# Fitting a nanobody to a MarR family regulator

How does a binder grip a surface with so little side chain to hold? This site on a DNA-binding MarR family transcriptional regulator from Actinomycetota consists of alanine-rich helices and short loops, with charged residues among the apolar ones. A nanobody has to accommodate both kinds of chemistry.

Target sequence: MCSRTANLLGALGIALADAQTAELAASSGLAPTDAAALNAVGVAPGCSIGAVRIALGITHPGTVRTVDRLAAAGLVERRAGVDGRTVSLHLTAAGEEVWQRQADARIAWLERTIGRLAPAERADVERVVSAILAAVTGDEESAEHICRLCDEYRCPQDRCPVTLAIGTSG

Starting nanobody: QVQLQESGGGLVQAGGSLRLSCAGSGRTDSIDAMAWFRQAPGKEREFVSSILWGTDFIVYRDSVKGRFTIARDNAANAVYLQMNSLKPEDTAVYYCAAIDSQRGEMYWGQGTQVTVSS

Here is the predicted structure of the unmutated complex.
Amino acid sequence: MCSRTANLLGALGIALADAQTAELAASSGLAPTDAAALNAVGVAPGCSIGAVRIALGITHPGTVRTVDRLAAAGLVERRAGVDGRTVSLHLTAAGEEVWQRQADARIAWLERTIGRLAPAERADVERVVSAILAAVTGDEESAEHICRLCDEYRCPQDRCPVTLAIGTSG
Amino acid sequence: QVQLQESGGGLVQAGGSLRLSCAGSGRTDSIDAMAWFRQAPGKEREFVSSILWGTDFIVYRDSVKGRFTIARDNAANAVYLQMNSLKPEDTAVYYCAAIDSQRGEMYWGQGTQVTVSS
């Protein structure tokens, strides 16, 4: 029934993913996994390695290596957690600057892309995209992974289709 | 598989200067940052400086800012660390690191000794 629409959605998904990869590389110099880890620490200062792992959707050792790369680049620092056994992750001042650059570049590209649409069409895009995001969000971990590059400032969680879908799937 | 070779270390008097070099060889096409670390005896390895390849964004540890300058040579996949106004507390083995975000890898050199005498 909707085979053409499904095919176009797939093509759009690839185009958007490739474009975001290019924007992250140009603005931050980071590949998507490392950019997502930077974002995870930025939106939740003091978070654990485990929180970053959930956002990245990879193994614990892979997450440790990702944090090691960000620390080696001078963007993230480890601090001792409250109990002295865990690691608390924070952006450095340089990390905050790179985080802001990548967030701004990603959003600017997306805004230029939808800026060719009339206001009513942009509203339609928001409505349809929200419905699709709700449909593909399975649980809390999938929600964190979907939103790994999201700007929580521009998309408050109480109105986020991904966050709201967790409650309905529950 | 990236191999890193540091050079330029040595003995220098306080207030002196040294220039460290780190050259990468092997599969360097996707290296996206290079960094310097140092380790004094009995201490943990600590961050000194880094440069992000694609943006030339530079980071320094606060204690070396204004004294050390990191620079790169794109053609050679190499990084330099100019160290001025050296202090005895800068004494350490200096390590180069290369970061490959795309492949998810990080590589280390063997280190070069810097000794600053008072």

All structures and outcomes here come from comparing computed models, and none is measured. Numbering runs sequentially along each chain, with no antibody scheme. Each round mutates the parent sequence, meaning the best design so far.

## Round 1: I99W

The predicted grip of the I99W variant loosens sharply. In the parent, CDR3 residue Ile99 rests against target Arg69, Ala72 and Ala73. With tryptophan, no reliable complex emerges, perhaps because the indole needs more room than this helix leaves. Ile99 stays.

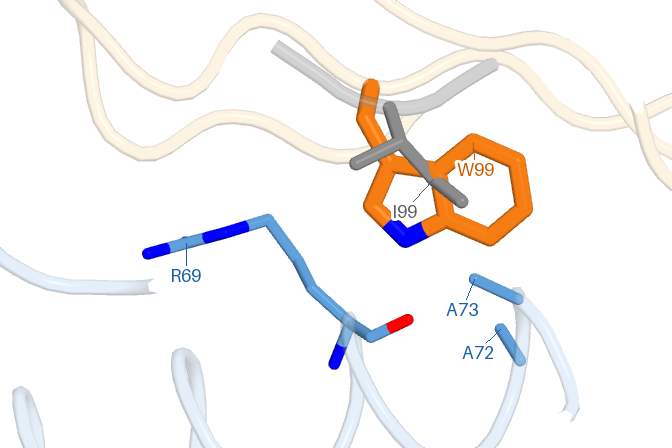
I99W beside target Arg69, Ala72 and Ala73, with the old side chain gray, the new one orange and target residues blue. The close-ups each come from a single predicted structure, whose polar contacts are dashed; the discussion ignores those that don't recur across predictions.

## Round 2: S101R

Relative to the parent sequence, S101R greatly lowers predicted affinity. Ser101 in CDR3 touches target Ala31 and hydrogen-bonds to Asp34. Arginine could in principle pair with that aspartate, but the variant cannot be placed confidently, suggesting that fit matters more than complementary charge. Serine remains.

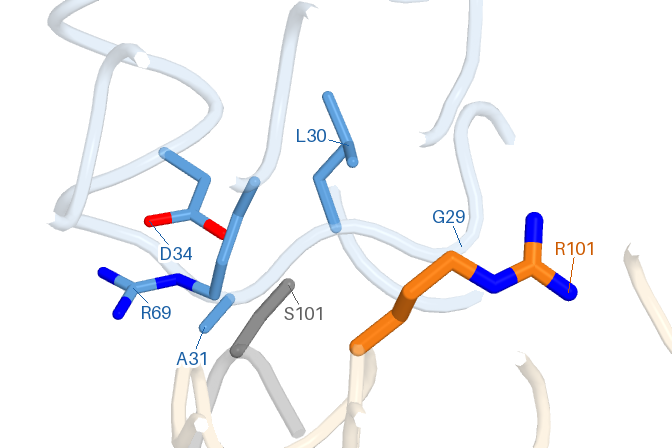
S101R with target Gly29, Leu30, Ala31, Asp34 and Arg69.

## Round 3: S50I

With S50I in place, the nanobody is expected to bind far worse. Ser50 in CDR2 sits against target Ala73 and hydrogen-bonds to its backbone. Isoleucine adds bulk and removes the hydroxyl, either of which might explain the variant's uncertain placement. The mutation is dropped.

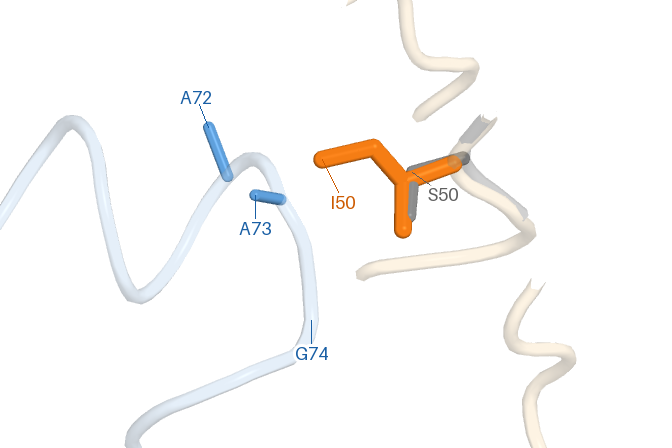
S50I laid onto the parent's pose, near target Ala72, Ala73 and Gly74.

## Round 4: S101N

The S101N variant has a much looser modelled grip and no dependable binding position. Asparagine can donate hydrogen bonds, as serine does, but its larger amide may not fit beside target Ala31 and Asp34. Polarity alone seems insufficient, and Ser101 stays.

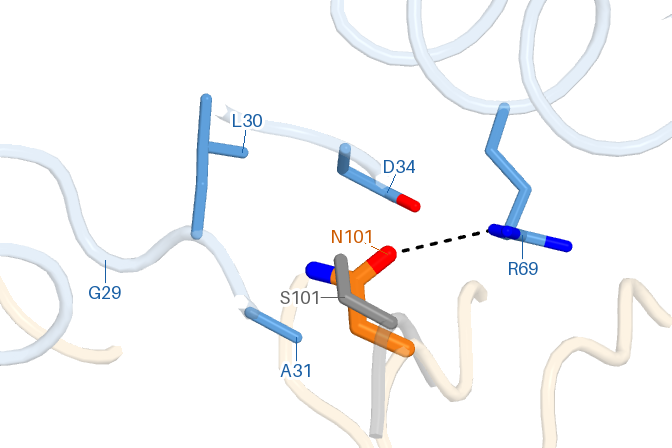
S101N with target Gly29, Leu30, Ala31, Asp34 and Arg69.

## Round 5: F57W

Against the parent sequence, F57W lowers computed affinity steeply. Phe57 in CDR2 lies against target Ala94, Glu97, Val98 and Arg101. Tryptophan preserves aromaticity yet leaves the complex unresolved, so ring size or shape probably matters. Phenylalanine is retained.

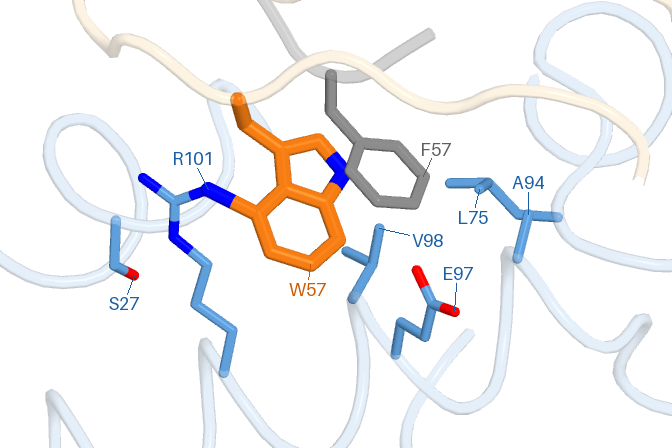
F57W among target Ser27, Leu75, Ala94, Glu97, Val98 and Arg101.

## Round 6: S50L

Carrying S50L, the nanobody is predicted to bind much worse, with no trustworthy placement. Leucine branches farther from the backbone than isoleucine, but its side chain likewise cannot replace serine's hydrogen bond to target Ala73. The parent is unchanged.

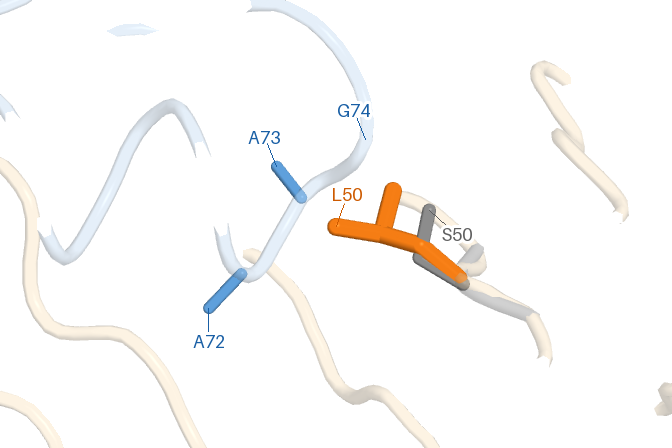
S50L overlaid on the parent's pose, beside target Ala72, Ala73 and Gly74.

## Round 7: F57R

The F57R variant's predicted grip slackens greatly. Target Glu97 offers a potential salt bridge, but target Arg101 could repel the new charge, and no convincing arrangement emerges. Together with tryptophan, this suggests that the helix prefers a compact apolar ring. Phe57 stays.

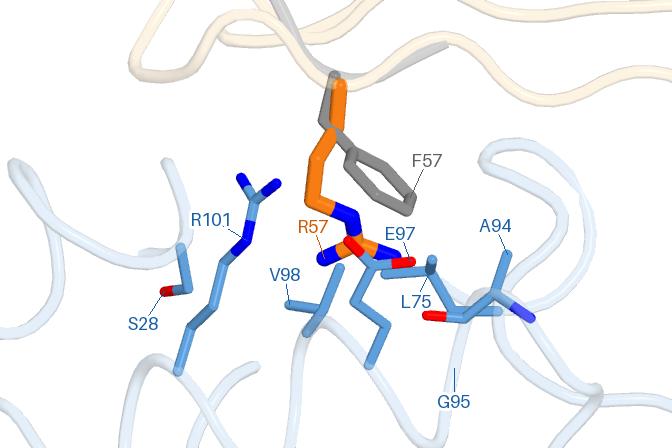
F57R laid onto the parent's pose, with target residues including Ala94, Glu97, Val98 and Arg101.

## Round 8: S50R

Compared with the parent sequence, S50R sharply reduces predicted affinity and leaves the binding geometry uncertain. Arginine can donate hydrogen bonds, yet fares like isoleucine and leucine. All three are larger than serine, pointing to limited space at target Ala73. Ser50 is kept.

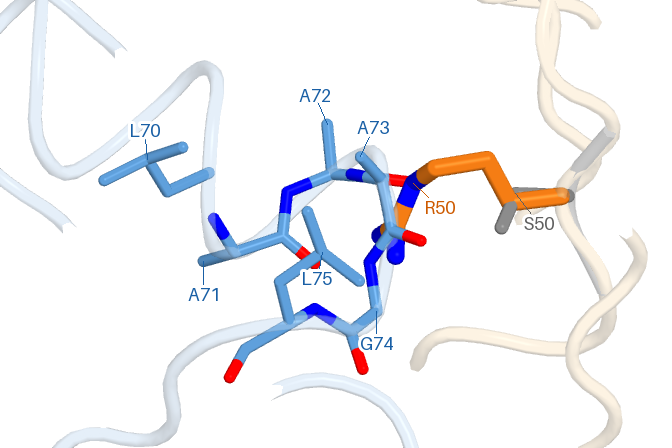
S50R overlaid on the parent's pose, along target Leu70 through Leu75.

## Round 9: I99Y

With I99Y, binding is expected to be far weaker. Isoleucine's packing against target Arg69, Ala72 and Ala73 gives way to a poorly defined complex. Tyrosine echoes tryptophan, suggesting that large aromatics crowd this spot. Isoleucine remains.

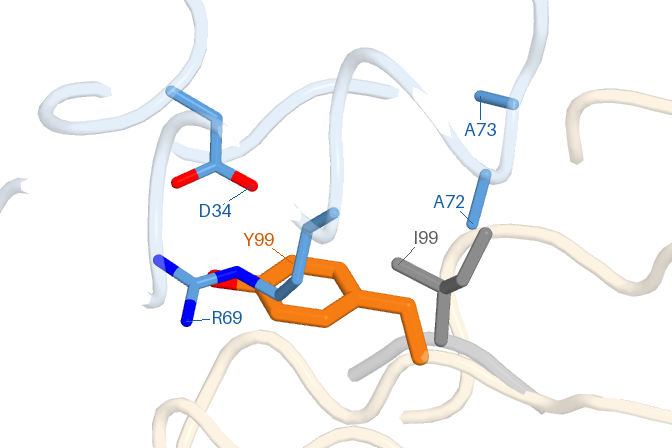
I99Y laid onto the parent's pose, near target Asp34, Arg69, Ala72 and Ala73.

## Round 10: G104S

The modelled grip of the G104S variant loosens. Gly104 in CDR3 hydrogen-bonds through its backbone to target Arg69, whereas serine bonds through its side chain. A rotatable hydroxyl may be a poorer anchor than the main chain. Glycine stays.

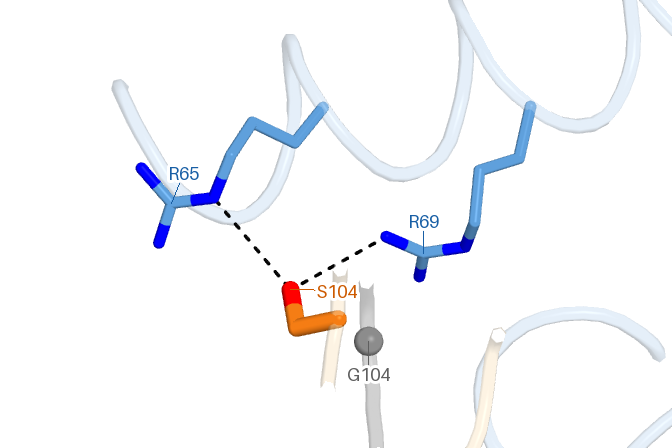
G104S beside target Arg65 and Arg69.

## Round 11: D32N

With the parent sequence as baseline, D32N raises predicted affinity. Asp32 in CDR1 only grazes target Gly29, and asparagine brushes Gly29 and Leu30. Elsewhere, binder Gln102 gains contact with target Ala31, while binder Phe47 leaves target Ala73, and binder Phe57 and Val59 leave target Ala94.

These contacts do not clearly explain the gain, though a neutral amide may be cheaper to desolvate beside this uncharged loop. D32N joins the parent sequence.

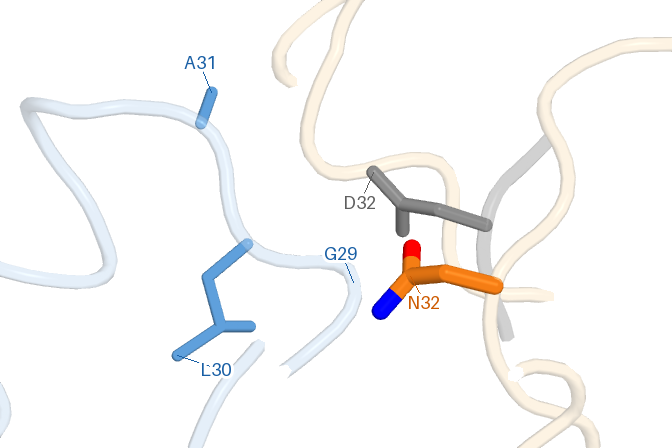
D32N beside target Gly29, Leu30 and Ala31.

## Round 12: S101A

With S101A in place, the nanobody is predicted to bind far worse. In this parent, Ser101 touches target Leu30 and hydrogen-bonds to Asp34 and the Ala31 backbone. Alanine loses both bonds and merely skims the surface, while packing shifts elsewhere. Since smaller and larger replacements all suffer, the position seems to need a compact hydroxyl. Ser101 remains.

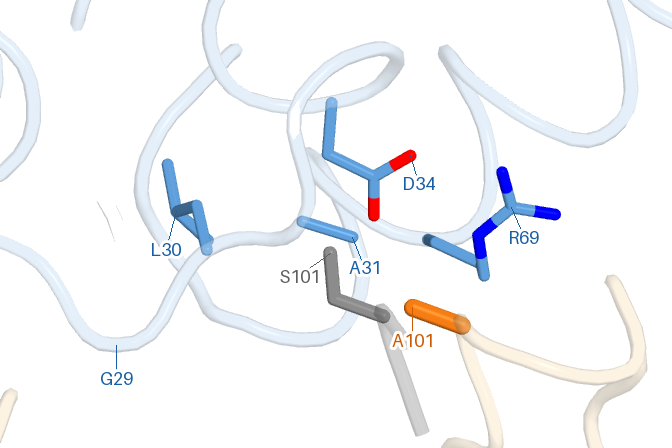
S101A with target Gly29, Leu30, Ala31, Asp34 and Arg69.

## Round 13: D100Q

The computed grip of the D100Q variant weakens greatly. Both aspartate and glutamine hardly reach target Arg69, so the contacts offer no explanation. Binder Asp100 might help shape CDR3, and it is retained.

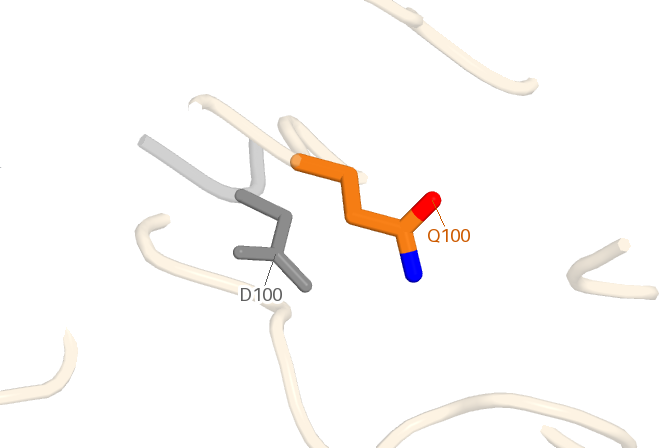
D100Q, with no target residue close enough to draw.

## Round 14: G104E

Relative to the parent sequence, G104E keeps predicted affinity near baseline. Glutamate preserves the backbone hydrogen bond to target Arg69, leans against that residue and adds a hydrogen bond to target Thr33. Binder Gln102, however, loses contact with target Ala31. Gains and costs may cancel, and the mutation is not adopted.

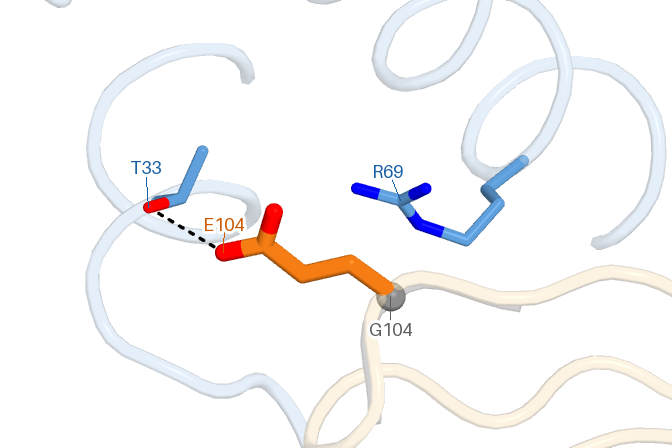
G104E with target Thr33 and Arg69.

## Round 15: A33T

With A33T, the nanobody is expected to bind about as well as its parent. Threonine turns this CDR1 position's glancing contact with target Ala73 into packing. Binder Phe47, Phe57 and Val59 recover their earlier contacts, while Gln102 loses its contact with target Ala31. The exchange brings no clear benefit, so Ala33 stays.

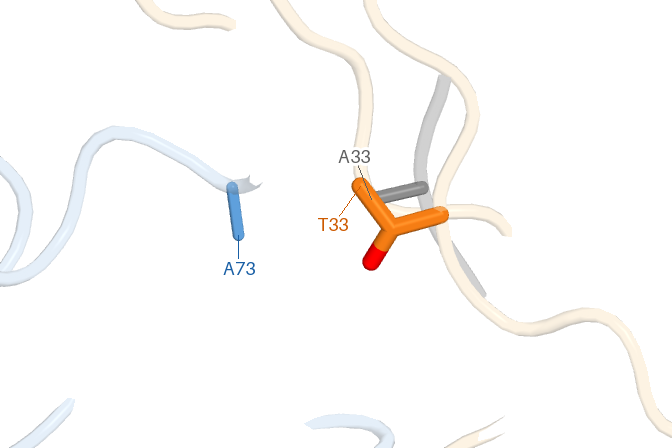
A33T beside target Ala73.

## Round 16: N32F

The predicted grip of the N32F variant tightens. Where asparagine only brushes the target loop, phenylalanine settles against Ser28, Gly29, Leu30, Ala73 and Leu75. Burying a ring against this largely apolar patch plausibly explains the gain.

Binder Gln102 also gains a hydrogen bond to the backbone of target Gly29, and binder Phe57 trades target Val98 and Arg101 for Ala94. N32F is carried forward.

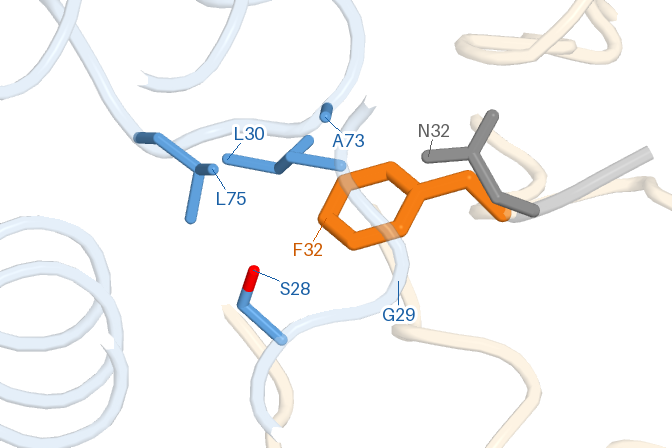
N32F among target Ser28, Gly29, Leu30, Ala73 and Leu75.

## Round 17: I58T

Against the parent sequence, I58T leaves computed affinity about level. Neither residue at this CDR2 position touches the target consistently, which fits the result, although binder Mer106's contact with target Arg69 lapses. Ile58 is kept.

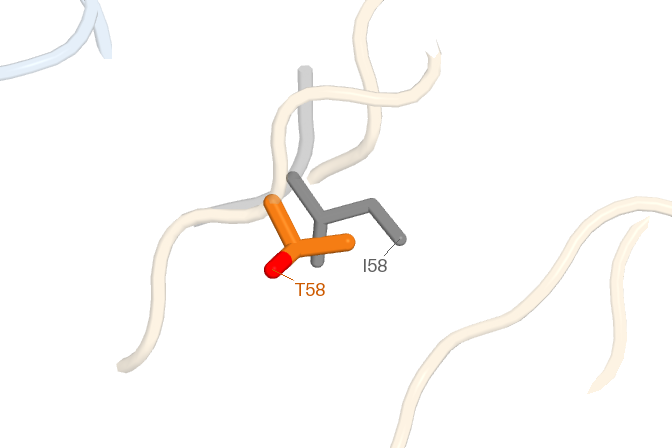
I58T, with no target residue near enough to show.

## Round 18: G104D

With G104D in place, the nanobody is predicted to bind worse. Aspartate forms salt bridges with target Arg65 and Arg69, but glycine's backbone hydrogen bond disappears. Binder Phe47 and Phe57 gain packing, while binder Ala33 loses it.

Serine and aspartate both forfeit that backbone bond and fall behind, whereas glutamate keeps it and breaks even. The bond therefore seems more valuable than charge pairing. Gly104 stays.

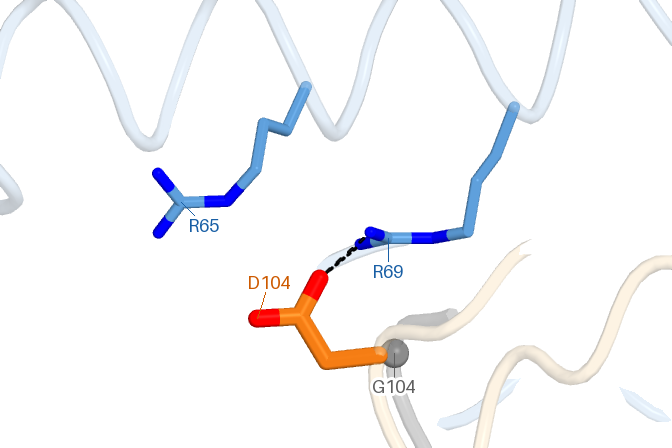
G104D beside target Arg65 and Arg69.

## The resulting design

The best design comes from round 16. It differs from the start only by D32F, reached through asparagine, and is predicted to bind far better, with a confidently modelled interface.

Final sequence: QVQLQESGGGLVQAGGSLRLSCAGSGRTDSIFAMAWFRQAPGKEREFVSSILWGTDFIVYRDSVKGRFTIARDNAANAVYLQMNSLKPEDTAVYYCAAIDSQRGEMYWGQGTQVTVSS

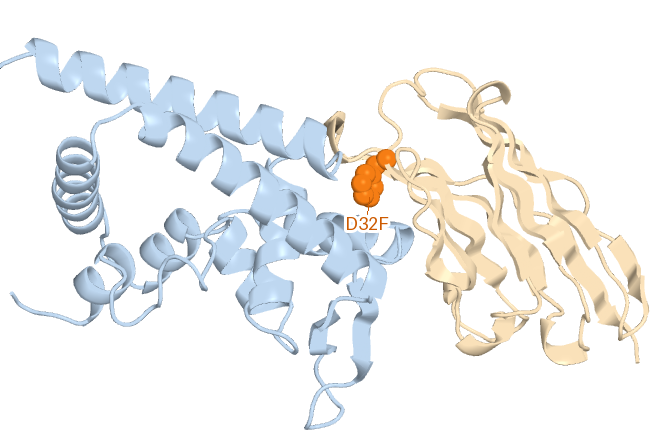
The final complex, with the target pale blue, the binder pale orange and the changed side chain, Phe32, as orange spheres.

## What this target wants

The predictions favor phenylalanine at binder position 32, covering the target patch around Leu30, Ala73 and Leu75. They favor small hydroxyl side chains at the polar anchors: Ser50 against the backbone of target Ala73, and Ser101 against target Ala31 and Asp34. Aliphatic Ile99 suits target Arg69 and Ala72, with binder Met106 packing alongside, while Phe57 supplies a compact ring against target Ala94 and Glu97. Binder position 104 does best with its backbone bond to target Arg69 intact, and Asp100 is worth preserving despite its scant contact.

They disfavor extra bulk at binder positions 50, 57, 99 and 101, removal of the Ser101 hydroxyl, and salt bridges gained at the expense of that backbone hydrogen bond.